# A minibinder on the surface of a YCII-related domain

The surface covered by this binder, on a YCII-related domain-containing protein from Bacteroidota, combined a helical face bearing acidic and nonpolar side chains, a stretch of strand with accessible backbone, and a loop presenting serine, glycine, isoleucine and methionine.

Target sequence: MKEQYLLIARDGKDAGAEERRLNVRPRHLDKIRELKRSGEFLFGGAILDESGIMRGSMILYEVSDRARLDEILKDEPYISGGVWKDIEIVPFRLAKTDF

Starting binder, 94 residues: SEEEEFERIAKLLLEQYKKYGKFLSEELREKYKEKIEKAVEEKDLDEAMKLLQLVMRDVFESPKMKKFLEKVASKKEREEFEKDFKEVMSLFNH

Here is the predicted structure of the unmutated complex.
């Protein structure tokens, strides 16, 4: 049985936050590519401010259990690099659409 | 390919810097000039992407651009900057 978790993360509000995200971003993208190959990343994107600048992230993970998500997050460059300062994780069920 | 993407991003970066760099402080303009030249010489896609966002963000927030948009710019010039700014920011989704 696979479990879905929605991560909503907010970057820091300090003056260096935007550049910090941009510096770490290549390593984050590498991790996302890895998780896409393993089927553990379903989709995600940037949370934007009103000007369209990235200020956070939303990611839907699909994993075997919460322990696997915790392992993934230990290796998350936006966490280890101090990009995400506020993280919320909730169990999730992606809606199905029959079109 | 990655090389084709670099050429597209580098072209856009150079165009935006040429077009809007005058709204940056002299210090920032020189800093970005040096970083852009290095990124282009090294064909560093990640750095070119980073510089593209940072240049446009710094232009958007600069006092010179704010005064220009509020007091000098025509409707067409305001719309063009808004379009260019949105185009750049739409490249960033992670």
């Amino acid at each position: 049985m696979k479990e879905q978790y929605l991560l909503i993360a907010r970057d820091g509000k300090d003056a260096g936050a935007e550049e910090r995200r941009l510096n770490v971003r290549p390593r984050h993208l590498d991790k996302i590519r890895e998780l896409k190959r393993s089927g553990e990343f379903l989709f995600g994107g940037a949370i934007l401010d009103e000007s369209g600048i990235m200020r956070g992230s939303m990611i839907l993970y699909e994993v075997s259990d919460r322990a696997r998500l915790d392992e993934i997050l230990k290796d998350e460059p936006y966490i280890s690099g101090g990009v995400w300062k506020d993280i919320e994780i909730v169990p999730f069920r992606l809606a199905k659409t029959d079109f | 390919s990655e090389e084709e993407e670099f050429e597209r991003i580098a072209k856009l970066l150079l165009e935006q810097y040429k077009k809007y760099g005058k709204f940056l402080s002299e210090e920032l303009r020189e800093k970005y000039k040096e970083k852009i030249e290095k990124a282009v010489e090294e064909k560093d896609l990640d750095e070119a992407m980073k510089l593209l966002q940072l240049v446009m963000r710094d232009v958007f927030e600069s006092p010179k651009m704010k005064k220009f948009l509020e007091k000098v710019a025509s409707k067409k010039e305001r719309e063009e900057f808004e379009k260019d700014f949105k185009e750049v920011m739409s490249l960033f989704n992670h």

Helix 3 of the binder lay along target Glu18, Glu19, Leu22, Asn23 and Pro26, while helix 5 met the target loop from Ser51 to Ile53. The binder's tail, residues 92 to 94, combined side-chain packing with backbone hydrogen bonds to target Arg25, Ala46 and Tyr78.

All structures and outcomes were computed, so each verdict on binding describes a predicted interface, untested by experiment. Every mutant was built on and compared with the best design so far, called the parent.

## Helix 3 and the target's helical face

The binder replacement Gln53Arg was predicted to destabilize the complex. Gln53 had donated a hydrogen bond to target Glu18 and rested against both Glu18 and Leu22. Arginine might seem a natural partner for the glutamate, but the mutant could not be placed reliably on the target, leaving no new contacts to interpret. A nearby opposite charge was apparently not enough.

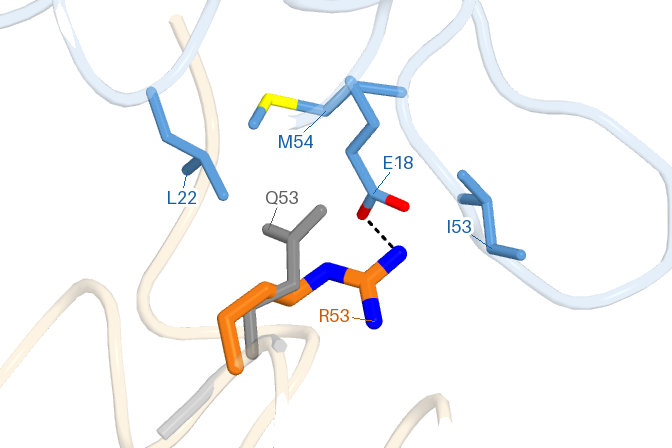
Gln53Arg beside target Glu18, Leu22, Ile53 and Met54, with the old side chain in gray, the new one in orange and target residues in blue. Dashes in these pictures mark polar contacts in a single prediction; the description keeps to bonds found in a majority of the models.

Asp46Leu + Leu91Arg was predicted to be strongly deleterious. In the parent, Asp46 leaned on target Pro26, and Leu91 only grazed target Arg25. No dependable arrangement emerged for the mutant. A new positive charge near Arg25 may have been repelled, although the harm could not be assigned to either replacement.

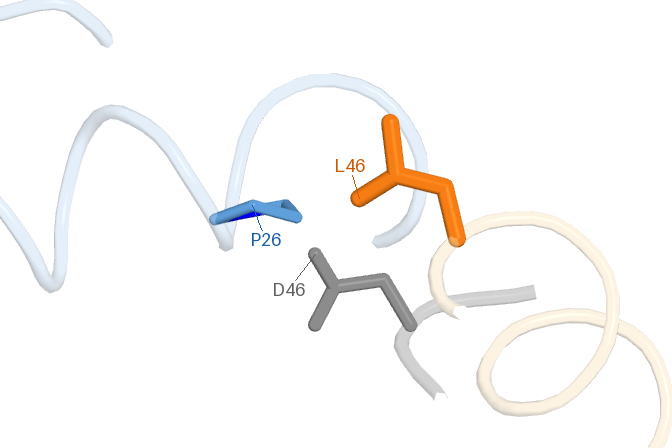
Asp46Leu beside target Pro26.

The mutant Asp46Phe + Leu54Lys was predicted to bind worse. Phenylalanine kept the contact with target Pro26. Lys54 formed a salt bridge with target Glu19 but gave up the leucine's packing against Glu19 and Leu22. Elsewhere, binder Lys50 and Phe85 lost their packing against target Glu19 and Ile53, respectively, and binder Arg57 approached the like charge of target Arg55. The new ion pair seemed poor compensation for these changes.

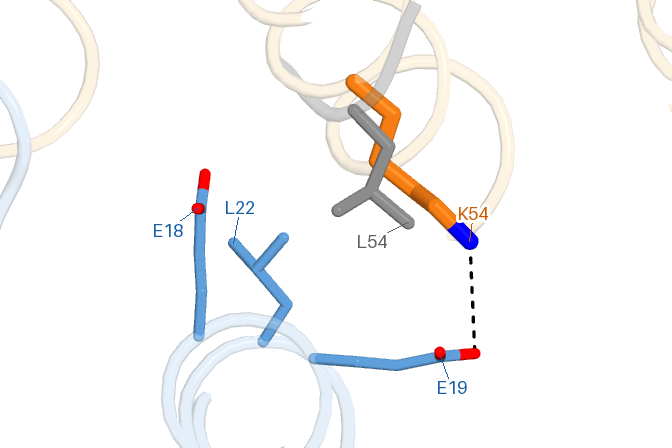
Leu54Lys with target Glu18, Glu19 and Leu22.

Arg57Trp + Phe85Met was predicted to be very harmful. Arg57 had formed a salt bridge with target Glu18 and lain against Ile53, while Phe85 had covered target Ser51 and Ile53. The mutant's position on the target was uncertain. Tryptophan cannot form the ion pair and methionine lacks the flat ring, so either loss could have mattered.

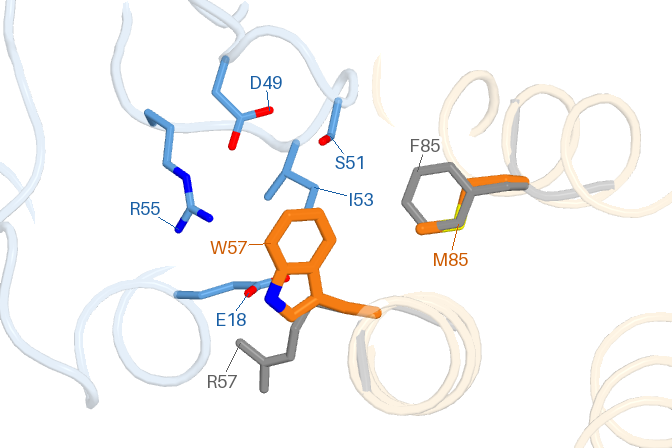
Arg57Trp + Phe85Met, laid onto the parent's pose, with target Glu18, Asp49, Ser51, Ile53 and Arg55.

Glu61Arg was predicted to stabilize the complex greatly. Glu61 had made no lasting contact with the target, whereas arginine formed a salt bridge with target Glu18. Binder Phe60 also settled against target Ser51, although Gln53 lost its hydrogen bond to Glu18 and Arg57 its packing there. Reversing the charge probably turned an unfavorable approach to an acidic patch into an attraction. This mutant became the parent.

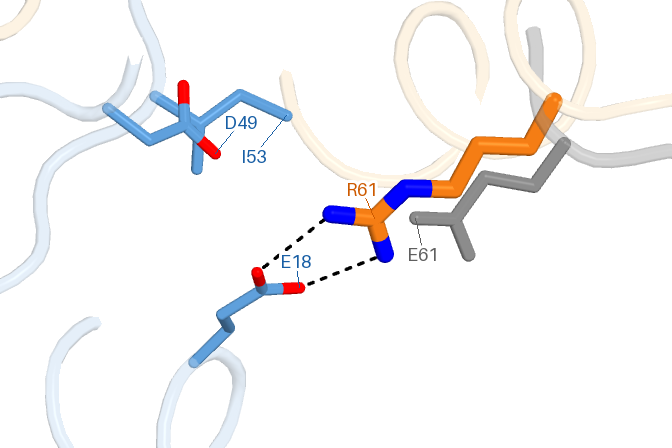
Glu61Arg with target Glu18, Asp49 and Ile53.

## The tail and the target's strand

Phe92Leu + His94Arg was predicted to be deleterious. Leu92 retained the contact with target Met54 and exchanged Leu22 for Arg25. Arg94 still touched target Leu29 and kept the backbone hydrogen bond to Tyr78, but lost the histidine's contact with Phe41 and its backbone bond to Arg25. The salt bridge from binder Lys50 to target Glu19 also disappeared, suggesting a disturbance that extended beyond the tail.

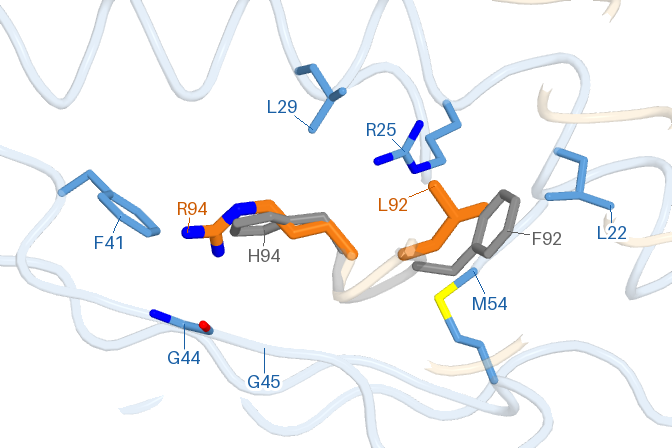
Phe92Leu + His94Arg among target Leu22, Arg25, Leu29, Phe41 and Met54.

With Asn93Val + His94Trp, the design was predicted to bind worse. The backbone hydrogen bonds to target Ala46, Arg25 and Tyr78 all survived. Tryptophan touched target Leu29 and Phe41, as histidine had, and also reached Ile32, Gly44 and Gly45. These broader contacts did not explain the outcome.

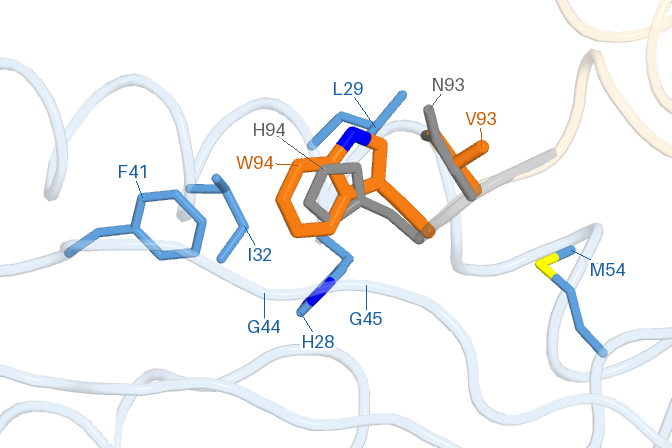
Asn93Val + His94Trp among target Leu29, Ile32, Phe41, Gly44 and Gly45.

Asn93Thr + His94Leu was predicted to be beneficial. The same backbone hydrogen bonds persisted, and Leu94 lay against target Leu29 and Gly44, giving up Phe41. Threonine favors an extended backbone, and a compact aliphatic side chain may have suited this nonpolar patch better than histidine, arginine or tryptophan. The two effects were not separated, and both replacements were carried forward.

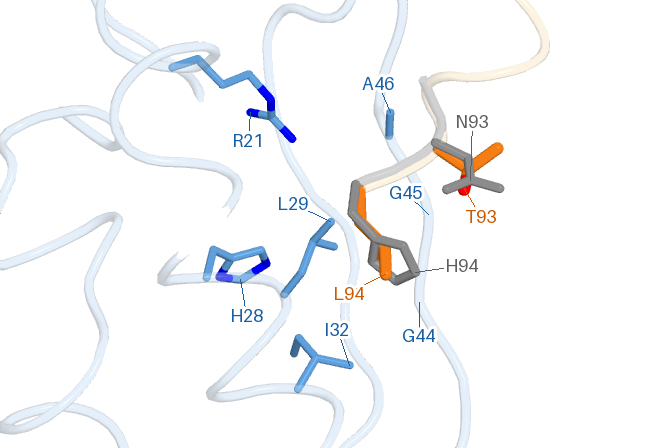
Asn93Thr + His94Leu among target Leu29, Ile32, Gly44, Gly45 and Ala46.

## Between the target's loop and Leu22

Gln53Tyr + Phe85Tyr was predicted to be helpful. In this parent, Gln53 touched only target Leu22. Tyr53 spanned Leu22, Ile53 and Met54 and formed a hydrogen bond to the Met54 backbone. At binder position 85, a glancing contact with target Ser51 became a hydrogen bond to its backbone. Binder Met89 gained contact with target Ile53, while Leu54 drew away from target Glu19 and Phe92 from target Leu22. Tyrosine, a nonpolar ring tipped with a hydroxyl, plausibly suited a loop offering both greasy side chains and free backbone groups. Both tyrosines entered the parent.

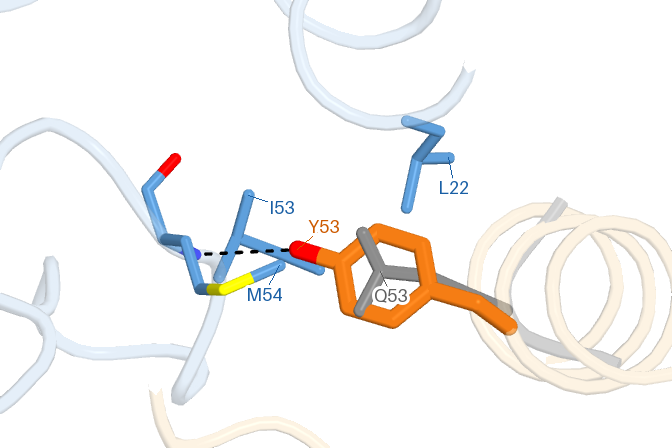
Gln53Tyr with target Leu22, Ile53 and Met54.

Lys50Arg + Phe92Leu was predicted to destabilize the complex. Arg50 preserved the lysine's contact with target Leu22 and its hydrogen bond to Asn23, but neither its packing nor its salt bridge with Glu19. Leu92 touched target Arg25 and Met54, as phenylalanine had, while binder Met89 lost target Ile53. Keeping the charge had not kept the ion pair, though the smaller residue at 92 may also have contributed.

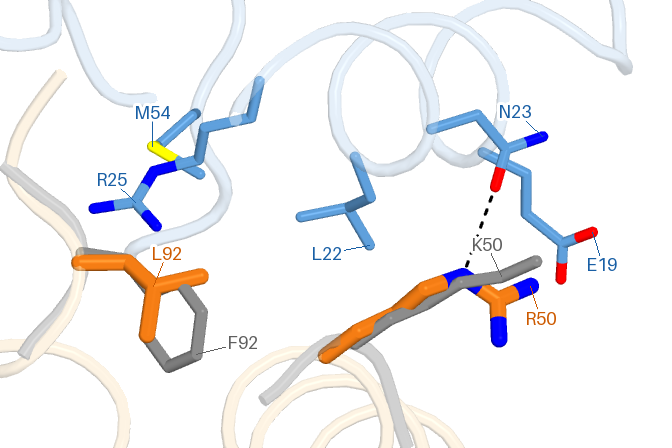
Lys50Arg + Phe92Leu with target Glu19, Leu22, Asn23, Arg25 and Met54.

Phe60Leu was predicted to be neutral. The ring had rested on target Ser51, which leucine only brushed, so that contact probably contributed little. The parent kept Phe60.

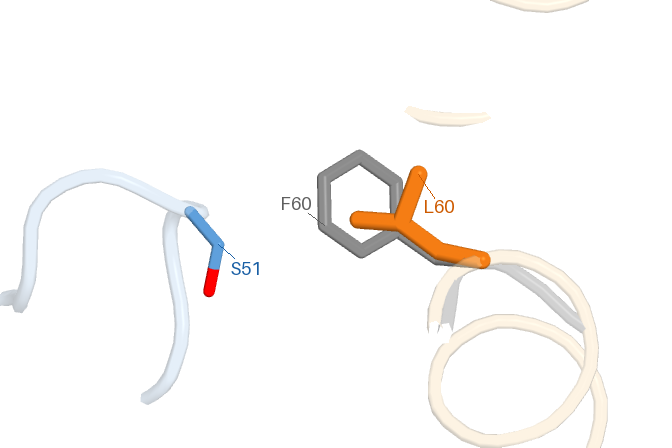
Phe60Leu beside target Ser51.

The pair Tyr85Phe + Met89Gln was predicted to be harmful. Removing the hydroxyl abolished the hydrogen bond to the backbone of target Ser51, leaving the ring in faint contact with Ser51 and Ile53. Gln89 merely skimmed target Gly52 and Ile53, where methionine had packed against the isoleucine, and binder Tyr53 lost that residue too. Both the polar and the nonpolar hold on the loop appeared to loosen.

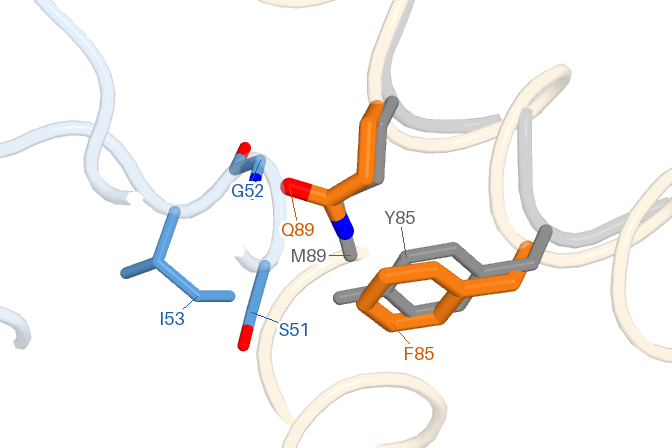
Tyr85Phe + Met89Gln with target Ser51, Gly52 and Ile53.

## Around target Met54 and Glu18

Phe92Glu + Thr93Val was predicted to destabilize the complex severely. Phe92 had lain against target Arg25 and Met54, and Thr93 had paired with the backbone of Ala46. The mutant yielded no trustworthy binding geometry. Although glutamate could in principle pair with Arg25, burying a carboxylate against methionine was probably costly. Valine at 93 may have shared the blame.

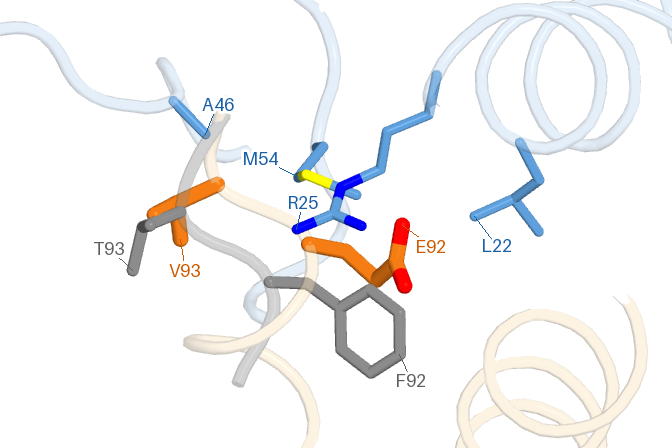
Phe92Glu + Thr93Val with target Leu22, Arg25, Ala46 and Met54.

The mutant Arg61Lys + Phe92Val was predicted to bind far worse. Lys61 did not reproduce the salt bridge to target Glu18 and hardly reached Ser51 and Ile53. Val92 made a backbone hydrogen bond to target Arg25 but lost the ring's packing against Arg25 and Met54. Binder Lys50 also let go of target Glu19 and Asn23. New interactions, including a salt bridge from binder Asp46 to target Arg33 and a hydrogen bond from binder Tyr53 to target Glu18, suggested a shifted and less favorable fit.

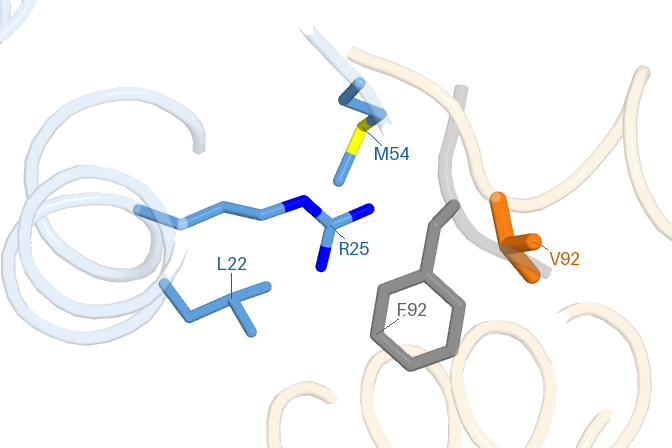
Phe92Val with target Leu22, Arg25 and Met54.

Tyr53His + Phe92Thr was predicted to be deleterious. Histidine reached only target Leu22, losing the tyrosine's contacts with Ile53 and Met54 and its hydrogen bond to the backbone. Thr92 still touched target Arg25 and Met54, and binder Leu54 took over from Lys50 in packing against target Glu19. The two smaller, more polar side chains probably covered the region around Met54 less well.

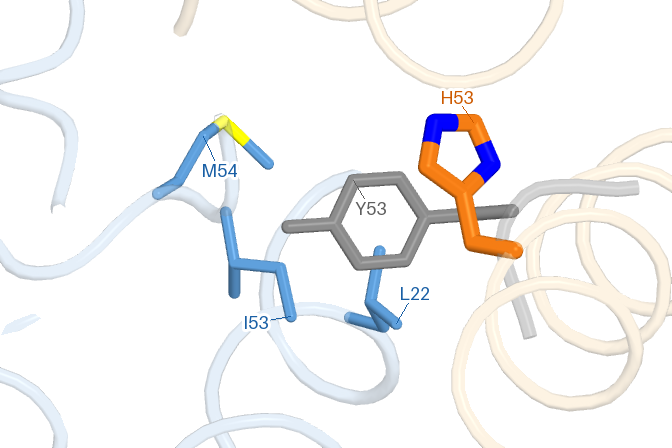
Tyr53His with target Leu22, Ile53 and Met54.

Arg61Tyr was predicted to be harmful. Tyrosine exchanged the salt bridge with target Glu18 for a hydrogen bond to Ser51, and binder Phe92 regained target Leu22. The replacement also removed a positive charge from beside target Arg55, so the attraction to Glu18 seemed to have outweighed that repulsion.

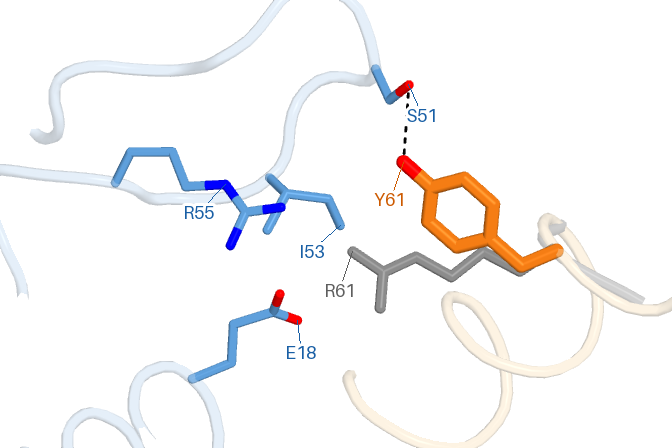
Arg61Tyr with target Glu18, Ser51, Ile53 and Arg55.

## The interface as a whole

The best design carried Gln53Tyr + Glu61Arg + Phe85Tyr + Asn93Thr + His94Leu. It was predicted to bind far better than the starting binder, and its interface was modelled with confidence.

Final sequence: SEEEEFERIAKLLLEQYKKYGKFLSEELREKYKEKIEKAVEEKDLDEAMKLLYLVMRDVFRSPKMKKFLEKVASKKEREEFEKDYKEVMSLFTL

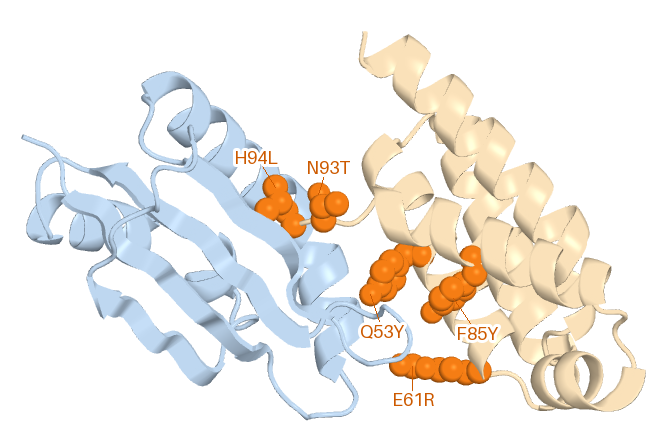
The whole final complex, with the target in pale blue, the binder in pale orange and side chains that differ from the start as orange spheres.

Along the target's helical face, the predictions favored well-placed positive charges: binder Lys50 opposite Glu19, and Arg57 and Arg61 opposite Glu18, with nonpolar Leu54 against target Leu22. Arg61 had the clearest support, because single replacements isolated its effect.

At the target loop, they favored binder Tyr53 and Tyr85, which reached the backbone of Met54 and Ser51, together with Met89 against target Ile53. Binder position 60 tolerated leucine. In the tail, they favored Phe92 against target Arg25 and Met54, Thr93 paired with the Ala46 backbone, and Leu94 against target Leu29, Ile32 and Gly44, its own backbone bonded to Arg25 and Tyr78. Every mutant lacking Phe92 was predicted to bind worse, although each carried a second replacement.

The predictions disfavored arginine at binder position 53 and, on the less direct evidence of paired replacements, charged or smaller polar residues at nonpolar contacts and bulky residues at 94. Exchanges between lysine and arginine also lost their modelled salt bridges, suggesting that on this surface the reach and shape of a side chain mattered alongside its charge.